Student: What is the target, and where is its site?

Tutor: It is a DUF4375 domain-containing protein from Alteromonadaceae, possibly just one domain of it. The site is mostly helical, with a hydrophobic patch flanked by asparagines and acidic residues.

Student: I have the starting sequences, the binder being a 65-residue minibinder.

Target: MADSLDVVFEFVEPVIEKLEKKGSDSLSELETTILSVWLLEADVNNGGFNQYFWNSSGDFANQVVSSLHNIGAVETAGIVKAALANFPNSTPPTNRIERQNTLEALEESGALKLDSLDSEFYEYPCDLTELMYQYLLNQGAVSGT

Binder: MKFSLEDFENLTPRQQEIRDVLEDDFGIDEEAFEELAEADADPSKVHNRISYLILLAIQVIRKKR

Folding the sequences together gives this model.
């Protein structure tokens, strides 16, 4: 029986290559859903929401709340929505350089309030790996064991 | 960045948990992790062995909690 993390990674790995070669417009809704959640989970655990918005993972920041709802991660979607609210109009720039500049300005002014949201995320109200795995099963993209 | 040598003593509790698991359970020492993190700083390369390792460590952390 395959580990659910390994199943999700096997799906994500070619999606990352597709993103790099063909751009985000080449991705299906399923591919975008899983990739955006995968990148969110990895970067928030690595360095908090600050790291997430700083890295290219944040290019998906305006999609990932919808992606979390798609997999049923409602509580986590609420946490991410609160993190987005740190940005003007709750909308981080999609352009990475603009987003990095905005993040620096917010941090310098003292307006950036992410630490408590990192802590909420780390409580793992949703089992994100399991939800991604179940979503892949439900969409017919992987086989059950 | 947060796993760089200059920031070693300033790791967050979460980063420290991840580092400990990677070293203890998977044999990935700090130098190896920092090399991977530095290589992963290229945003055109979402080529991300670091992401898998982080989430692998999180599975261990969540099971041991």

Tutor: The structures are all modelled, so read every effect on binding as a prediction. Each step is compared with the best design so far.

Student: Does M1T hurt binding?

Tutor: No, it is predicted to help, and we keep it. Neither methionine nor threonine makes a steady contact from this binder loop position, so the contacts don't explain the gain.

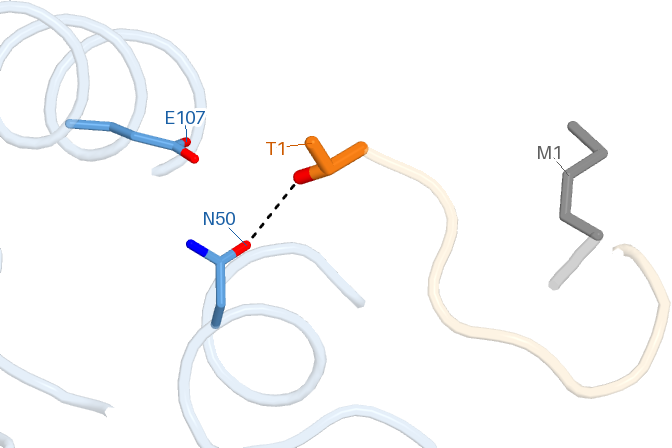
M1T near target Asn50 and Glu107, with the old side chain gray, the new orange and target residues blue. The close-ups each come from a single predicted structure, whose polar contacts are dashed; the text follows the consensus of the predictions, so the two can differ.

Student: Before I order I18V/I58L, does it hurt binding?

Tutor: Yes, predicted binding suffers badly. Binder Ile18 in helix 1 and Ile58 in helix 3 both rest against target Asn45, with Ile58 also reaching Tyr124. The variant has no reliable pose, so neither edit can be singled out.

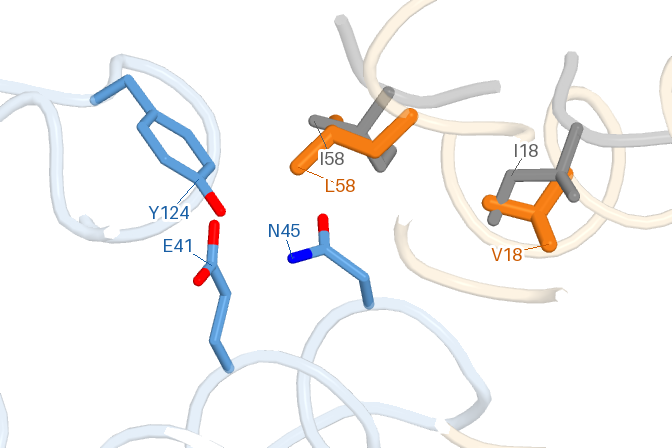
I18V/I58L with target Glu41, Asn45 and Tyr124.

Student: Is the effect of S44A/N48H positive, negative or null?

Tutor: Positive in the model, and both carry forward. In helix 3, Ala44 settles against target Glu20, which serine only grazed. His48 keeps asparagine's contacts with target Phe9, Ile16 and Trp38, including the Trp38 hydrogen bond. It adds Val12, Glu13 and a hydrogen bond to Phe9's backbone. A ring that both packs and hydrogen-bonds plausibly suits this spot, though the edits share the credit.

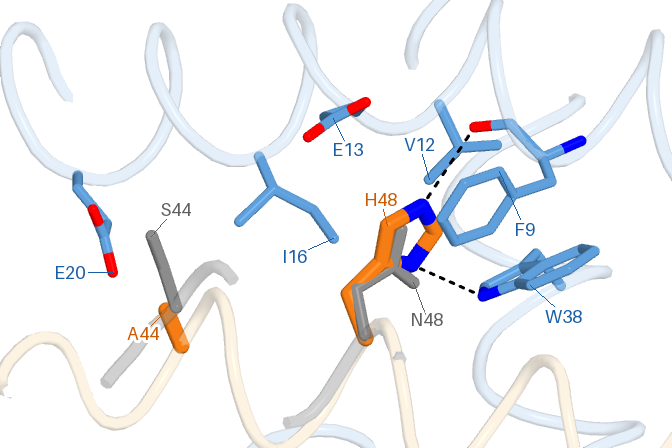
S44A/N48H with target Phe9, Ile16, Glu20 and Trp38.

Student: Briefly, K45M/I58V and binding?

Tutor: A predicted improvement, and both stay. In helix 3, Lys45 had no lasting contact, whereas Met45 lies against target Glu13 and Ile16. The smaller Val58 still reaches target Asn45 and Tyr124. Methionine's added packing may explain the gain, but it isn't tested alone.

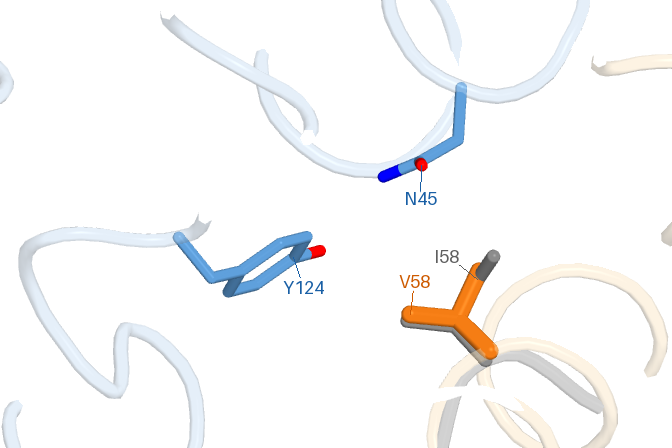
I58V with target Asn45 and Tyr124.

Student: Would you class R14E/L55R/Q59S as enhancing, neutral or detrimental?

Tutor: Strongly detrimental, by prediction. Binder Arg14 in helix 1 hydrogen-bonded to target Asn45 and lay against Tyr122. In helix 3, Leu55 sat among target Leu5, Trp38, Glu41 and Ala42, and Gln59 touched that same leucine. No trustworthy pose remains. Burying arginine or adding a negative charge beside an acidic target could each be costly.

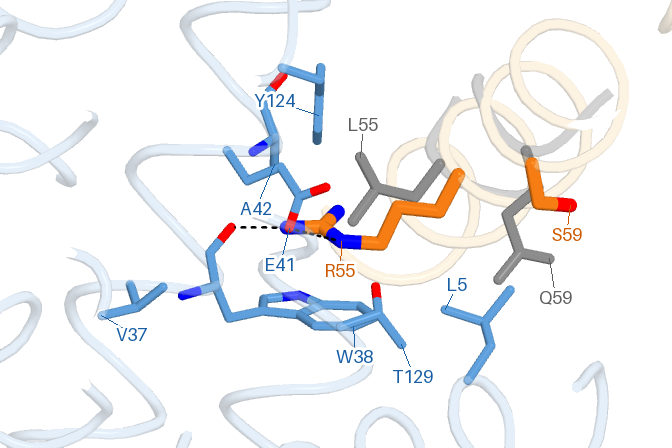
L55R/Q59S with target Leu5, Trp38, Glu41 and Ala42.

Student: How would K2H/H48L/V58W change engagement with the target?

Tutor: It is expected to weaken it greatly. Binder position 2, in a loop, only skims the target either way. Leu48 keeps histidine's packing partners but loses both hydrogen bonds. Trp58 gains one to target Asn45, yet binder Ile18 loses contact with that residue. Lost polar bonds or crowding by tryptophan may be responsible.

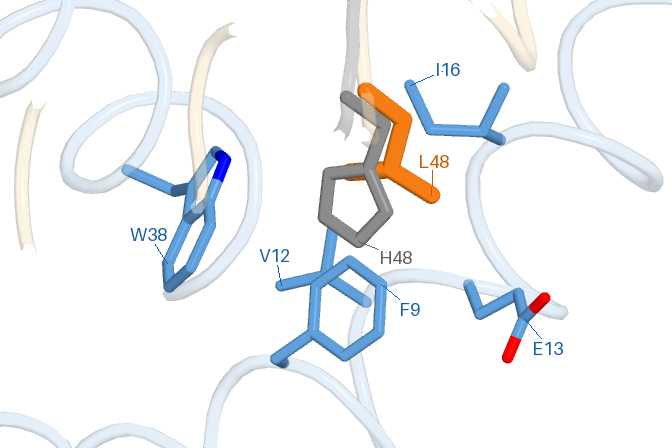
H48L with target Phe9, Val12, Glu13, Ile16 and Trp38.

Student: Does L5N/R14S hurt binding?

Tutor: Yes, severely in the model. The binder's loop residue Asn5 hydrogen-bonds to target Asn46, which leucine hardly reached. But Ser14 keeps only the Tyr122 contact, losing arginine's bond to Asn45. The pose shifts, and binder Gln15 releases target Asn46's backbone. Arginine's reach may help hold helix 1 in place.

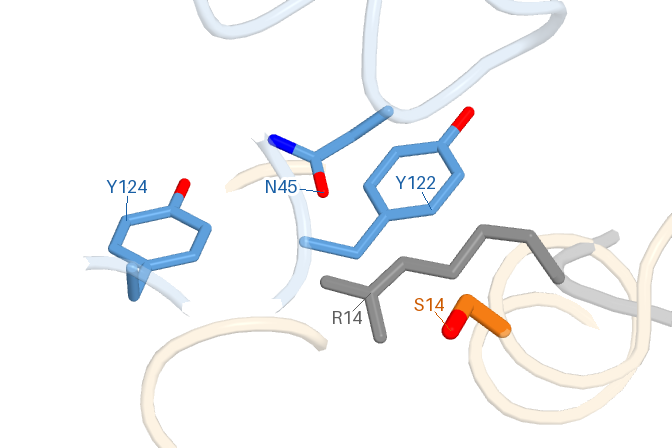
R14S with target Asn45, Tyr122 and Tyr124.

Student: If I order R62L, will binding suffer?

Tutor: No, it is predicted to be essentially neutral, so the best design so far stands. Late in helix 3, leucine keeps arginine's contact with target Tyr124 but gives up the salt bridge to Asp127. That bridge apparently adds little.

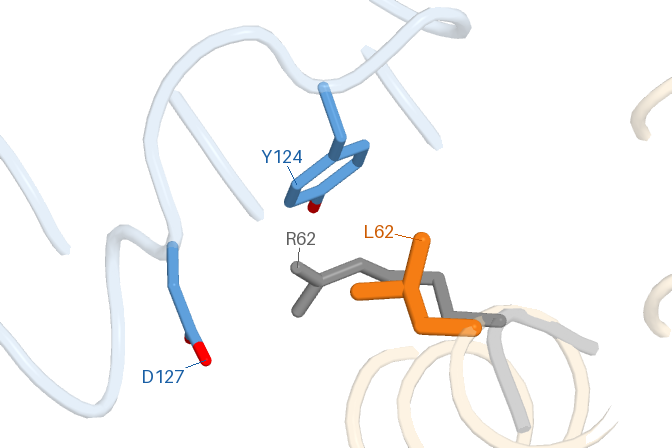
R62L with target Tyr124 and Asp127.

Student: Is I18K/I54A/Q59L positive, negative or null for affinity?

Tutor: Sharply negative, as computed. Binder Ile18, Ile54 in helix 3 and Gln59 touched target Asn45, Asn46 and Leu5, respectively. The variant cannot be placed with confidence. Charging one isoleucine position and shrinking the other may undermine packing around the asparagines, but that is an inference.

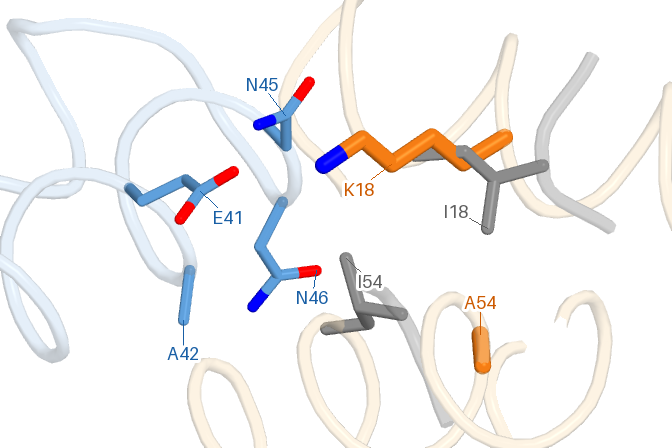
I18K/I54A laid onto the earlier design's pose, with target Asn45 and Asn46.

Student: In short, H48G/Y52L/Q59N and binding?

Tutor: A large predicted loss. Glycine strips nearly all of position 48's contacts and tends to destabilize helices. One turn along, Leu52 still meets target Leu5 and Phe9, plus Trp38, but lacks tyrosine's hydrogen bond to Asp6. The shorter Asn59 only brushes target Leu5 and Thr129. Several helix 3 contacts thin out together.

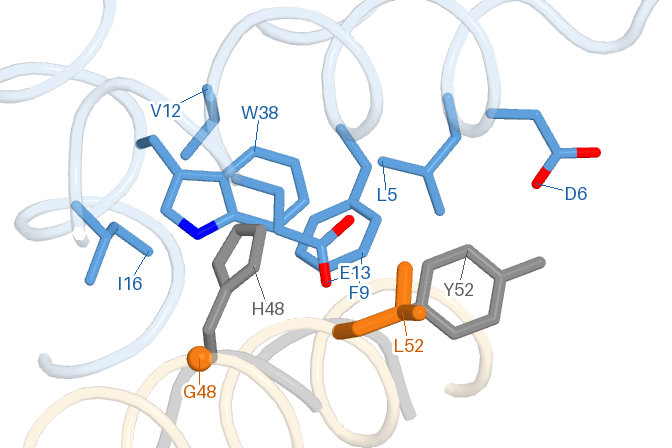
H48G/Y52L with target Leu5, Asp6, Phe9 and Trp38.

Student: Is F3M/F33L/D42P enhancing, neutral or detrimental?

Tutor: Enhancing, by prediction, and all three join the best design so far. The binder's loop residue Met3 grazes target Asp43 and Asn46, where phenylalanine had no steady contact. Position 33 in helix 2 stays off the interface. Pro42, in a loop, removes a negative charge near target Glu20, and binder Gln59 gains a hydrogen bond to target Ala2's backbone. Reduced repulsion is plausible, though not isolated.

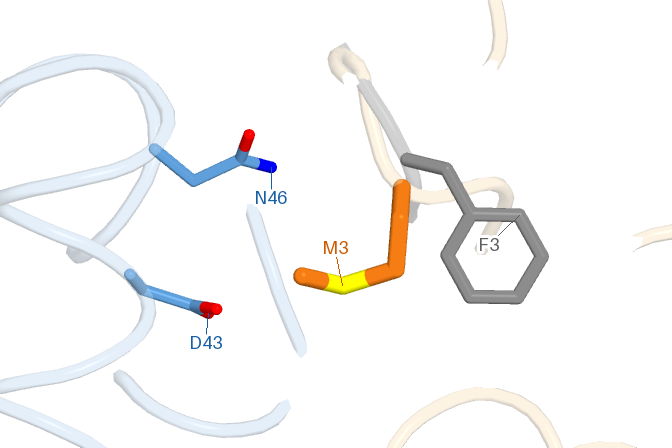
F3M with target Asp43 and Asn46.

Student: How would Q59M change engagement?

Tutor: Modelled engagement is about unchanged, so glutamine stays. Methionine trades hydrogen bonds to the backbones of target Met1 and Ala2 for packing against both, while retaining the contact with target Leu5. Either long side chain seems to serve.

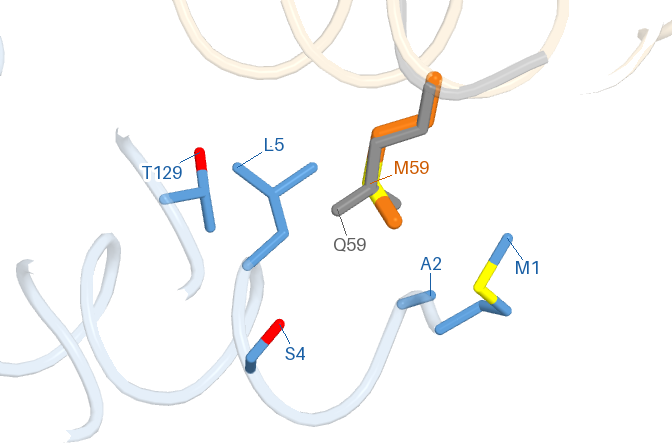
Q59M with target Met1, Ala2 and Leu5.

Student: Does M45A/S51T/L55K hurt binding?

Tutor: Yes, the predicted damage is large. Ala45 no longer reaches target Glu13 or Ile16. Thr51, in helix 3, adds target Ala42 to serine's Trp38 contact. Lys55 forms a salt bridge with target Glu41 but loses Ala42, and the pose shifts. The bridge probably cannot make up for lost packing and a charge among hydrophobic residues.

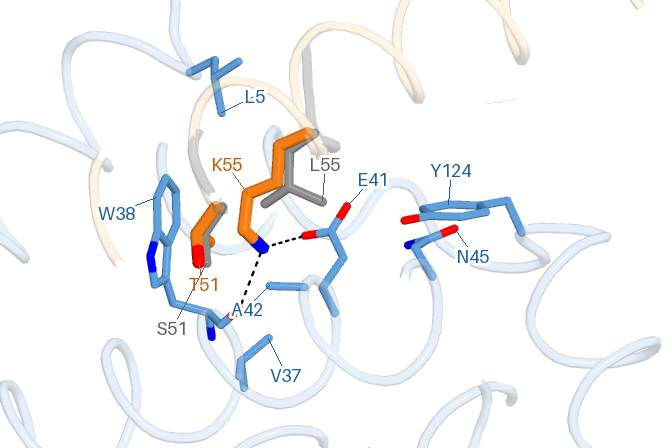
S51T/L55K with target Leu5, Trp38, Glu41 and Ala42.

Student: Before Q15H/H48R goes on the order sheet, does it hurt binding?

Tutor: Yes, heavily, according to the prediction. In helix 1, His15 keeps glutamine's bond to target Asn46's backbone and adds another to that residue. Arg48 forms salt bridges with target Glu13 and Glu17, but loses Val12, Trp38 and histidine's bond to Phe9, and the pose moves. Histidine's fit may matter more here than charge pairing.

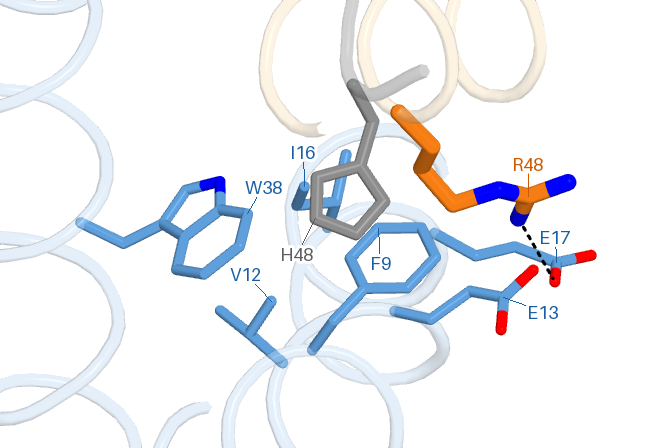
H48R with target Phe9, Glu13, Glu17 and Trp38.

Student: Is M3N/R62K positive, negative or null?

Tutor: Roughly null in the model, so it isn't adopted. Binder Asn3, like methionine, only skims the surface around target Asn46. Lys62 preserves both the Tyr124 contact and the Asp127 salt bridge.

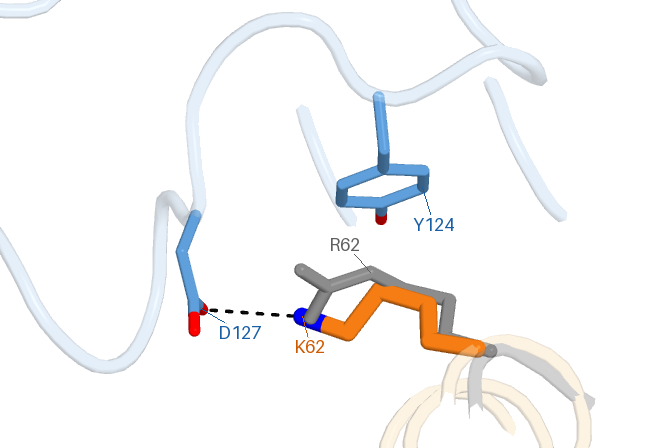
R62K with target Tyr124 and Asp127.

Student: Briefly, I54M/R62Q and binding?

Tutor: No real predicted effect, and neither is kept. Binder Met54 takes over isoleucine's packing against target Asn46. Gln62 keeps Tyr124 without the salt bridge, again suggesting that charge is optional there.

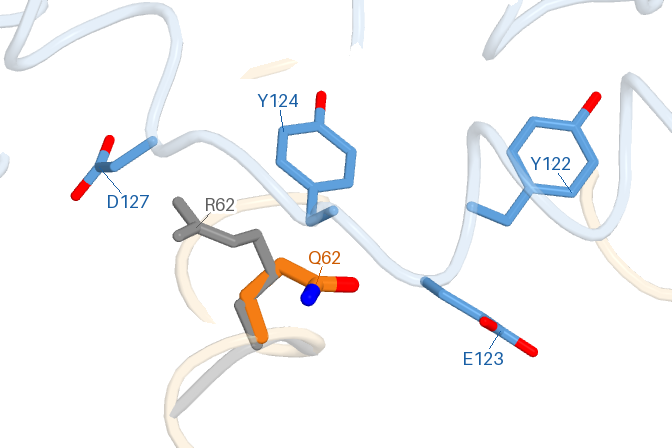
R62Q with target Tyr124 and Asp127.

Student: Which design is best overall?

Tutor: The one carrying M1T/F3M/F33L/D42P/S44A/K45M/N48H/I58V. It has a confidently modelled interface and is predicted to bind far better than the start.

Its sequence is: TKMSLEDFENLTPRQQEIRDVLEDDFGIDEEALEELAEADAPPAMVHHRISYLILLAVQVIRKKR

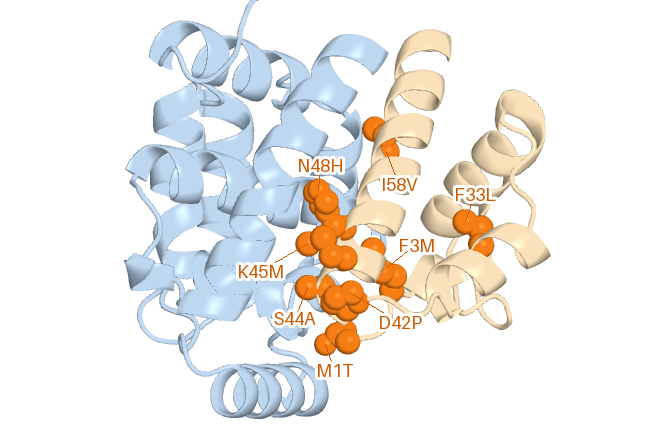
The final complex, with the target pale blue, the binder pale orange and side chains that differ from the start as orange spheres.

Student: So what does this target want from a binder?

Tutor: The predictions favor a helix lying along target Leu5, Phe9, Ile16 and Trp38. On that helix, they favor histidine at 48 and tyrosine at 52, rings that both pack and hydrogen-bond, with hydrophobic Met45 and Leu55 on either side. Around target Asn45 and Asn46, they favor binder Arg14 and Gln15 for hydrogen bonds, and nonpolar packing from Ile18, isoleucine or methionine at 54, and a compact Val58. Position 59 accepts glutamine or methionine, and 62 tolerates charged, polar or nonpolar side chains.

They argue against charges at 55, replacing His48 or Arg14, bulk at 58, and an acidic residue near target Glu20. Those cautions come from combined edits, so each is tentative. Above all, avoid trading snug packing for salt bridges: even on this acidic target, the designs that do so are predicted to bind much worse.